# Design review of an antibody Fv against AF_0905

The surface covered by this antibody Fv on UPF0292 protein AF_0905, from Archaeoglobus fulgidus, was a patch of helices and loops that mixed aromatic and aliphatic side chains with lysines and acidic groups. All structures and effects on binding described here were computed, not measured, and should be taken as plausible estimates.

Target sequence: MEDYKPFFEAIDELKEKSENGWVVVVEGKKDVRSLRAIGVSGEIVVFTGYASTADTLKDRKVIILTDSDAKGMEIEKGLVEALKTYGKIPDVEIKRKIFSNVRKEISKVEEISAFYEKISGIEL

Starting design: VH: EVQLVQSGAEVKKPGSSVKVSCKASGYTFTDYHISWVRQAPGQGLEWMGQIIPSFGEAYYAQKFQGRVTITADESTSTAYMELSSLRSEDTAVYYCAREGMYGKDWYFDYWGQGTLVTVSS VL: NFMLTQPHSVSESPGKTVTISCTRSSGSIDDDYVKWYQQRPGSAPTTVIYEDNQRPSGVPDRFSGSIDSSSNSASLTISGLKTEDEADYYCQSWDSSLYGWVFGGGTKLTVL

Co-folded model of the target and the binder:
């Protein structure tokens, strides 16, 4: 529990922003299911290409929550740049906070719900 | 239908440059990456570099750094690869390929027809 | 910097099963997804496997991919071989340290 406090705080921050109109961008449908299972209740959008995704989100507050691996970092970088053309700065820090203390155990957004259940003892 | 149509075959002298075009259609050009891959006669595939047309940034294989320039023109949905200081070893078929994303993986889902570049004196 | 090593050639009879290996020289094969491409003579390559073991639409289920972490390798398995499977096959993975794609050296499959 002590080692995972920053993880739980980051999940709480994610859920709060989602409730307050921030749209979360993920890589796939399994990520959507994982986030719903832990209580993320707001809008979640699956990445479908840099320009197409950015165009969908150009008038929204955005959290980028791609996997914490090389490919997820590339998608994040490219989507940040695409949103920049609309004058939008997405939140990329919640992802850093979520994975920073658990990277040795999980790296994918789809793994979050099972991991949350494992370390909290709460059945989701 | 997604298509990548490349410019025609070229014959070049050593020391010159070649610029190959790759016109994309059937998808939003700025959604995905374009990679360039070459194949010398009887040899394997060799990645040269990629461009992300959404923001015009290109990345190059170390072997080609300094000799290759990859660009994209959004208005014509066309990518370009220019290879300078040509040598006989640069004789190859040059392909462009779209890097599509399926599930969570990027792979080369559509390829151009290839452009033969022959470097001879 | 890693290399992907494939056998230069493999052969097998129609109806049989062949496996083509792809061994990563350094770092872990598990670090990035493995893709497999098929190239027939005179044609551009096409994808037969992505995400280690997934098939693009239209690729027959007799094509399968697998990872063996203990040998640091990936494998392409083709069952029920057909003469149309005669081609060169390339594995591919991403090198995060160089920010670039790496292809294996290629394997010529002959169906006799």
């Amino acid at each position: 529990m002590e080692d995972y406090k920053p993880f739980f705080e980051a999940i709480d921050e994610l859920k709060e922003k989602s409730e307050n109109g921030w749209v979360v961008v993920v890589e796939g449908k399994k990520d959507v299911r994982s986030l719903r299972a832990i209580g993320v209740s707001g809008e979640i959008v699956v990445f479908t290409g840099y320009a197409s995704t950015a165009d969908t989100l150009k008038d929204r507050k955005v959290i980028i929550l791609t996997d914490s691996d090389a490919k997820g970092m590339e998608i994040e970088k490219g989507l940040v740049e695409a949103l920049k053309t609309y004058g939008k700065i997405p939140d990329v820090e919640i992802k850093r906070k979520i994975f920073s203390n658990v990277r040795k155990e999980i790296s994918k957004v789809e793994e979050i719900s099972a991991f949350y259940e494992k370390i909290s003892g709460i059945e989701l | 239908e997604v298509q990548l149509v490349q410019s025609g075959a070229e014959v070049k002298k050593p020391g010159s440059s070649v610029k190959v075009s790759c016109k994309a259609s059937g998808y939003t050009f700025t959604d995905y990456h374009i990679s360039w891959v070459r194949q010398a006669p009887g040899q394997g595939l060799e990645w040269m570099g990629q461009i992300i047309p959404s923001f015009g940034e290109a990345y190059y294989a170390q072997k080609f750094q300094g000799r290759v320039t990859i660009t994209a023109d959004e208005s014509t949905s066309t990518a370009y690869m220019e290879l300078s200081s040509l040598r006989s070893e640069d004789t190859a078929v040059y392909y462009c390929a779209r890097e599509g994303m399926y599930g969570k993986d990027w792979y080369f889902d559509y390829w151009g027809q290839g452009t033969l570049v022959t470097v001879s004196s | 910097n890693f290399m992907l090593t494939q056998p230069h050639s493999v052969s097998e009879s129609p109806g049989k099963t062949v496996t083509i290996s792809c061994t990563r020289s350094s770092g872990s094969i598990d670090d990035d997804y493995v893709k497999w491409y098929q190239q027939r003579p005179g044609s551009a390559p096409t994808t037969v496997i992505y995400e280690d073991n997934q098939r693009p639409s239209g690729v027959p289920d007799r094509f399968s991919g697998s990872i063996d972490s203990s040998s640091n390798s990936a494998s392409l398995t083709i069952s029920g071989l057909k003469t149309e499977d005669e081609a060169d096959y390339y594995c591919q993975s991403w090198d995060s340290s160089l920010y670039g794609w790496v292809f294996g050296g290629g394997t010529k499959l002959t169906v006799l």

Binder residues are marked VH or VL, and all others belong to the target. Numbering runs sequentially along each chain and follows no antibody scheme.

1. The first candidate put phenylalanine in place of VH Trp106, a CDR-H3 residue that lay against target Phe47, Lys71 and Ile75. The swap was predicted to be strongly deleterious. The Fv could no longer be placed with confidence, which suggested that a smaller ring could not fill this largely nonpolar site.

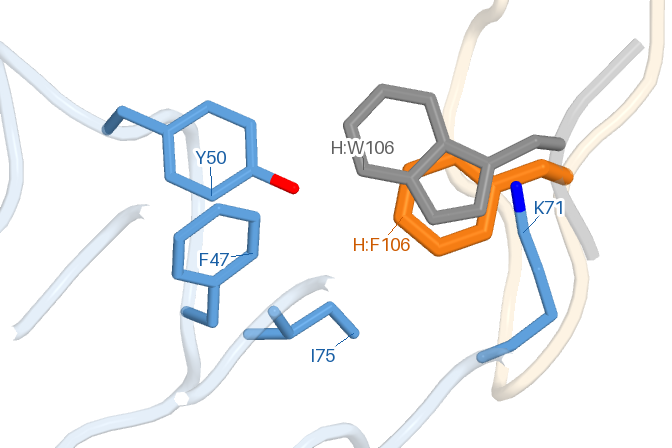
Phenylalanine (orange) in place of VH Trp106 (gray), with target Phe47, Tyr50, Lys71 and Ile75 in blue. Only one of the repeated predictions is pictured each time, with dashes for its possible hydrogen bonds; a bond that most other predictions lack is treated as absent in the text.

2. Methionine was tried in place of VH Trp106, at the same contact with Phe47, Lys71 and Ile75. The prediction was strongly deleterious. No reliable pose emerged, so a flexible hydrophobic chain seemed a poor substitute for the broad, rigid indole.

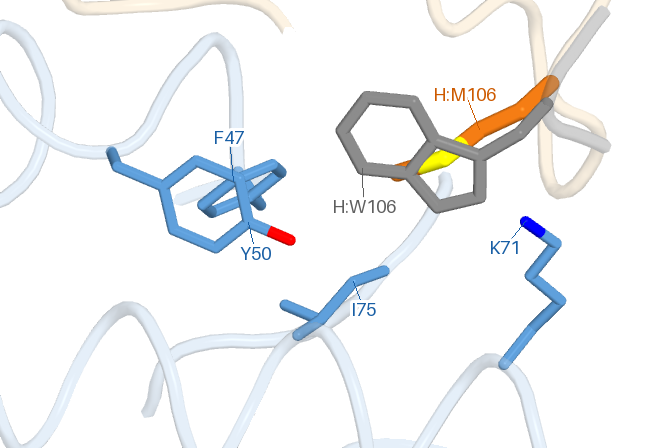
Methionine in place of VH Trp106, with target Phe47, Tyr50, Lys71 and Ile75.

3. Histidine went in place of VH Glu57, which formed a salt bridge from CDR-H2 to target Lys77. A strongly deleterious effect was predicted, leaving the starting design as the current lead. The pose became uncertain, perhaps because histidine offered the lysine no negative charge.

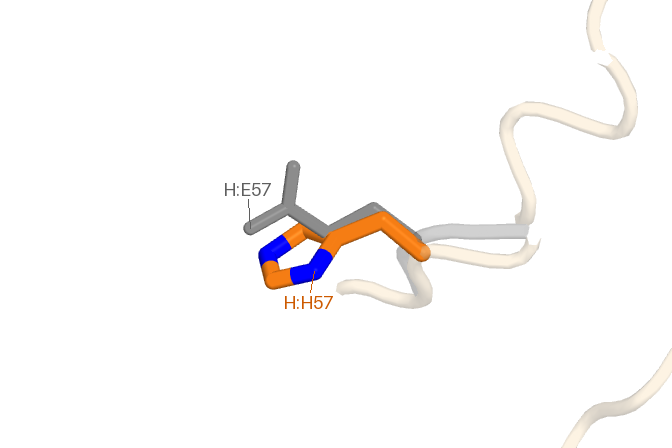
Histidine in place of VH Glu57, with the earlier binder overlaid on the new pose and no target residues drawn.

4. This candidate combined tyrosine in place of VH Phe55, which touched Gly78 and Glu81, with tyrosine in place of VH Met101, which touched Glu27, Phe47 and Ile75. Predicted to be strongly beneficial, it became the current lead. VH Tyr55 added contact with Lys77, while VH Tyr101 kept Phe47 and Ile75 and hydrogen-bonded to the Glu27 backbone. Rings with polar tips plausibly suited these mixed surfaces, but neither swap could be credited alone.

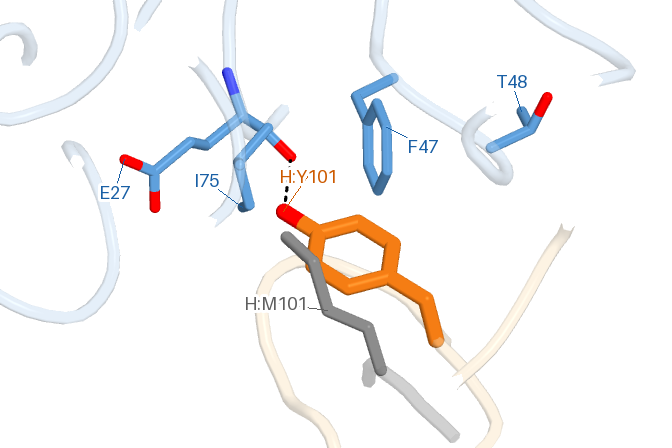
Tyrosine in place of VH Met101, with target Glu27, Phe47, Thr48 and Ile75.

5. Asparagine was put in place of VH Gln50, a CDR-H2 residue that only grazed target Glu74. The swap was predicted to be neutral and was not kept. The shorter amide made no lasting target contact, and glutamine had probably contributed little to begin with.

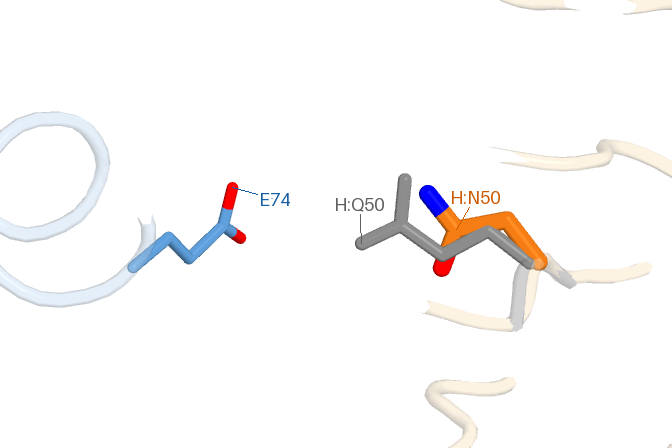
Asparagine in place of VH Gln50, with target Glu74.

6. Tyrosine was tried in place of VH Ile52, which rested against target Tyr50 and Glu74. With a deleterious prediction, the candidate was set aside. The ring kept Tyr50 but not Glu74, and VH Asp31 lost its packing against Ala51 and Ser52. The added bulk may have shifted the Fv, at a cost that new hydrogen bonds from VH Tyr55 and VH Tyr59 to Glu74 did not repay.

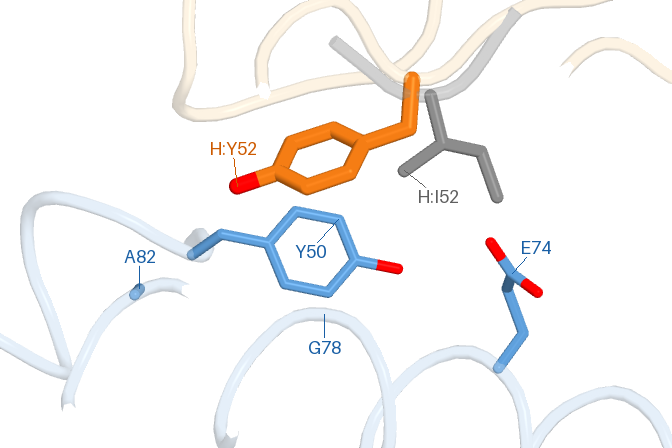
Tyrosine in place of VH Ile52, with target Tyr50, Glu74, Gly78 and Ala82.

7. Two swaps came together: phenylalanine in place of VH Tyr55, which met Lys77, Gly78 and Glu81, and valine in place of VH Trp106, which met Phe47, Tyr50, Lys71 and Ile75. The pair was predicted to be strongly deleterious and was dropped. There was no dependable pose to inspect. The earlier candidates cast suspicion on the missing tryptophan, though the two effects were not separated.

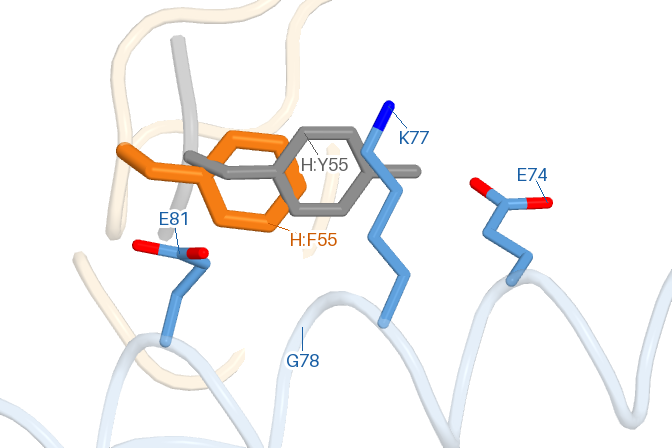
Phenylalanine in place of VH Tyr55, with target Glu74, Lys77, Gly78 and Glu81.

8. Arginine went in place of VH Gln50, which scarcely reached Glu74. This candidate was predicted to be beneficial and took over as the current lead. VH Arg50 formed a salt bridge with Glu74, and another appeared between VH Asp105 and Lys71. Length and positive charge probably let arginine engage an acid that neither glutamine nor asparagine had held.

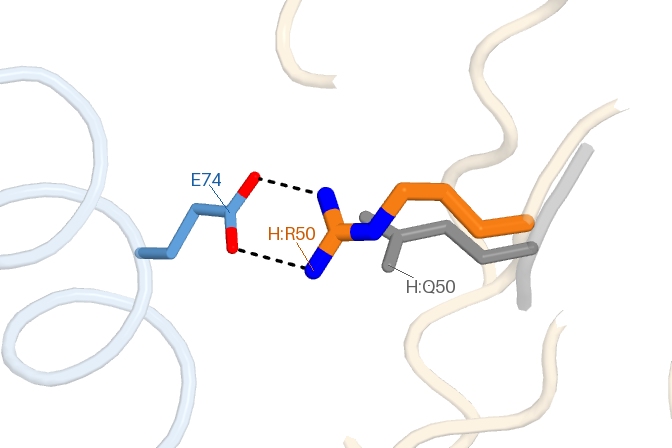
Arginine in place of VH Gln50, with target Glu74.

9. Leucine was tried in place of VH Ser54, which touched Tyr50 and hydrogen-bonded to the Gly78 backbone. The predicted effect was neutral, so serine stayed. Leucine lay against Tyr50, Gly78 and Ala82, and this wider nonpolar contact may only have offset the lost hydrogen bond and the separation of VH Ile52 from Tyr50.

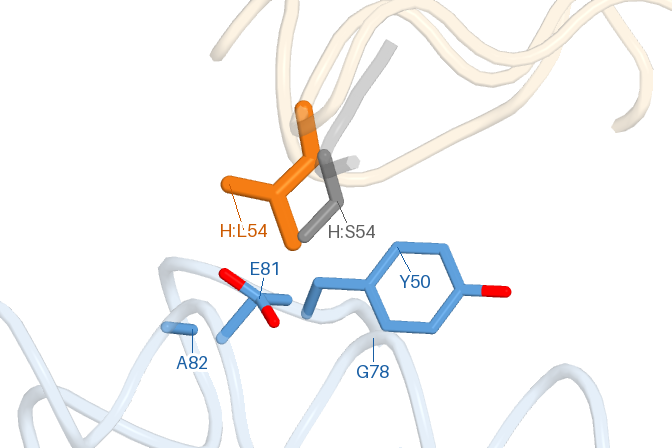
Leucine in place of VH Ser54, with target Tyr50, Gly78, Glu81 and Ala82.

10. In CDR-L3, tyrosine went in place of VL Trp94, which leaned on Lys71. The swap came out neutral in the prediction and was not carried forward. Tyrosine touched Ala70, Lys71 and Glu74 and hydrogen-bonded to the last. That bond perhaps added little at an acid already paired with VH Arg50.

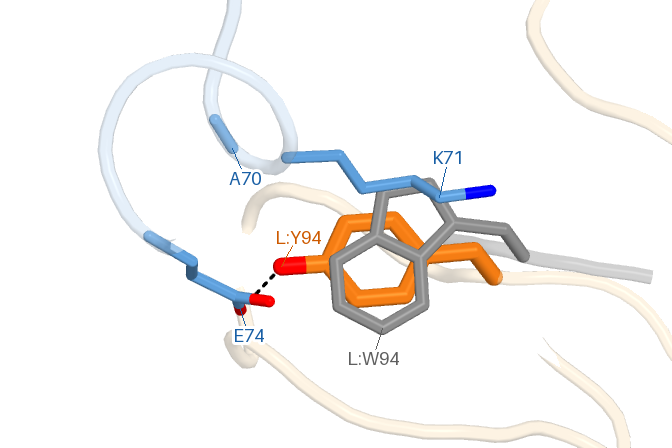
Tyrosine in place of VL Trp94, with target Ala70, Lys71 and Glu74.

11. Isoleucine was put in place of VH Ser54, at its contact with Tyr50 and the Gly78 backbone. A slightly beneficial prediction made this the current lead. Isoleucine reached Tyr50, Gly78 and Ala82, as leucine had, but without parting VH Ile52 from Tyr50. Its branching may have fitted the neighbouring side chains better, although the margin was small.

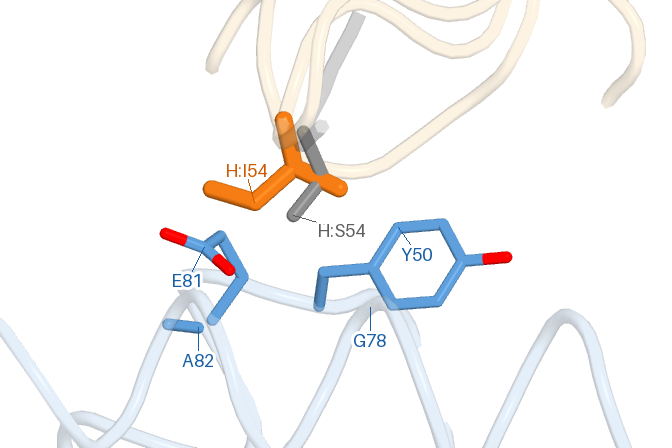
Isoleucine in place of VH Ser54, with target Tyr50, Gly78, Glu81 and Ala82.

12. Asparagine was tried in place of VL Trp94, whose ring still met Lys71. It was predicted to be neutral, and tryptophan was retained. Asparagine also touched Lys71, but that lysine lost its salt bridges to VH Asp105 and VL Asp32. It was no longer close to the like charge of VL Lys35 either, which may have compensated.

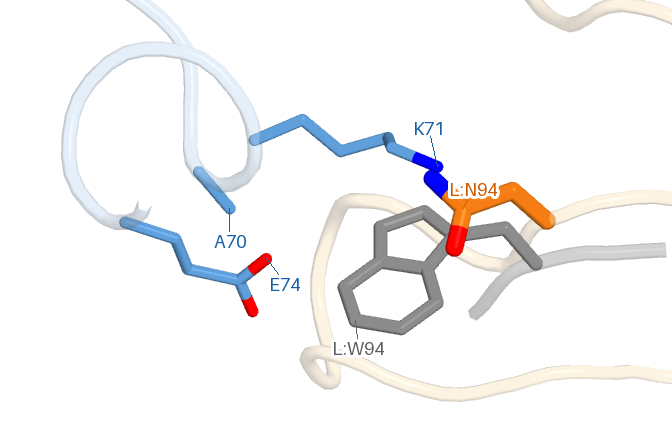
Asparagine in place of VL Trp94, with target Ala70, Lys71 and Glu74.

13. Tyrosine in place of VH Ile52, which contacted Tyr50 and Glu74, was now tested alongside VH Arg50 and VH Ile54. The prediction was deleterious, and the current lead stood. This time the ring kept Glu74 but not Tyr50, while VH Arg50 and VH Asp105 lost their salt bridges. Crowding was a likely explanation in both settings.

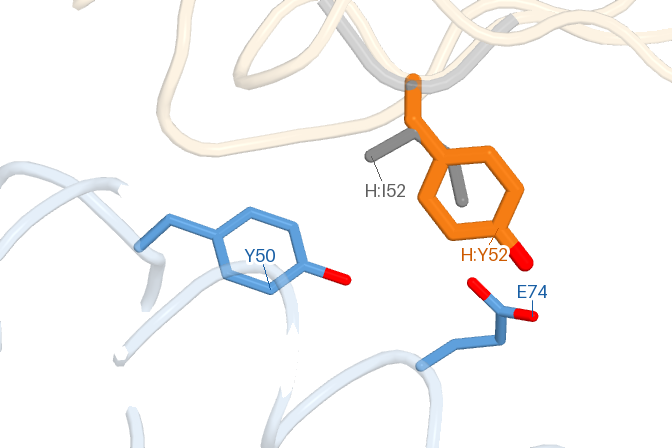
Tyrosine in place of VH Ile52, with target Tyr50 and Glu74.

14. Asparagine went in place of VH Lys104, a CDR-H3 residue that touched Glu27 and formed salt bridges with target Asp31, Asp67 and Glu110. The swap was predicted to be neutral and was not adopted. Asparagine made only a hydrogen bond to the Lys29 backbone. The contacts did not explain why losing the charge pairs cost so little.

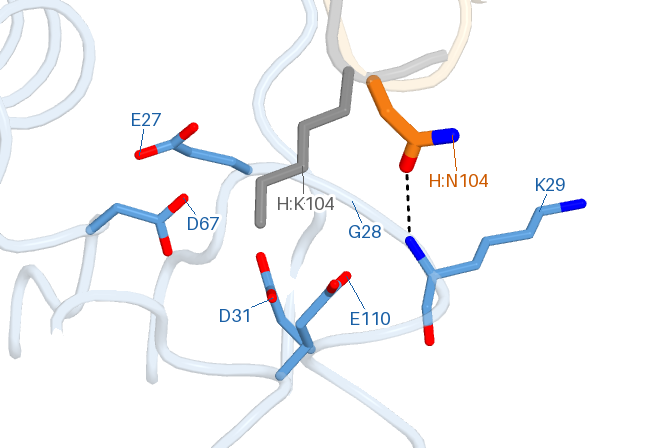
Asparagine in place of VH Lys104, with target Glu27, Lys29, Asp31, Asp67 and Glu110.

The best design overall was candidate 11, carrying VH Arg50, VH Ile54, VH Tyr55 and VH Tyr101. Together these swaps were predicted to be strongly beneficial relative to the start, and the interface was modelled with confidence.

Final design: VH: EVQLVQSGAEVKKPGSSVKVSCKASGYTFTDYHISWVRQAPGQGLEWMGRIIPIYGEAYYAQKFQGRVTITADESTSTAYMELSSLRSEDTAVYYCAREGYYGKDWYFDYWGQGTLVTVSS VL: NFMLTQPHSVSESPGKTVTISCTRSSGSIDDDYVKWYQQRPGSAPTTVIYEDNQRPSGVPDRFSGSIDSSSNSASLTISGLKTEDEADYYCQSWDSSLYGWVFGGGTKLTVL

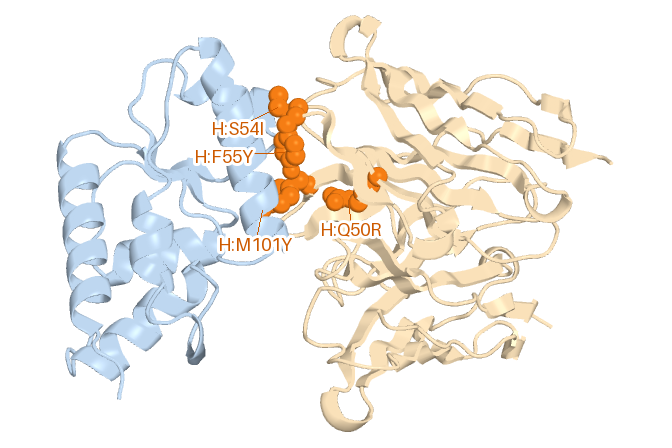
The whole final complex, with the target pale blue, the binder pale orange and the side chains that differ from the start as orange spheres.

Against this target, the predictions favored large aromatic side chains over Phe47 and Ile75. Every candidate lacking VH Trp106 fared far worse, and VH Tyr101 was favored jointly with VH Tyr55, which lay along Lys77, Gly78 and Glu81. They also favored complementary charges in CDR-H2, with VH Arg50 facing Glu74 and VH Glu57 facing Lys77. Beside target Tyr50 they preferred compact, branched side chains, plainly for VH Ile52 over tyrosine and only slightly for VH Ile54 over serine. VH Asp31 and VH His33 also hydrogen-bonded to that region but were never varied.

VL Trp94 and VH Lys104 tolerated the swaps tried, so contacts gained or lost were by themselves a poor guide to predicted binding. The changes to avoid, on these predictions, were shrinking VH Trp106, giving up the acid of VH Glu57 and putting a bulky ring in place of VH Ile52.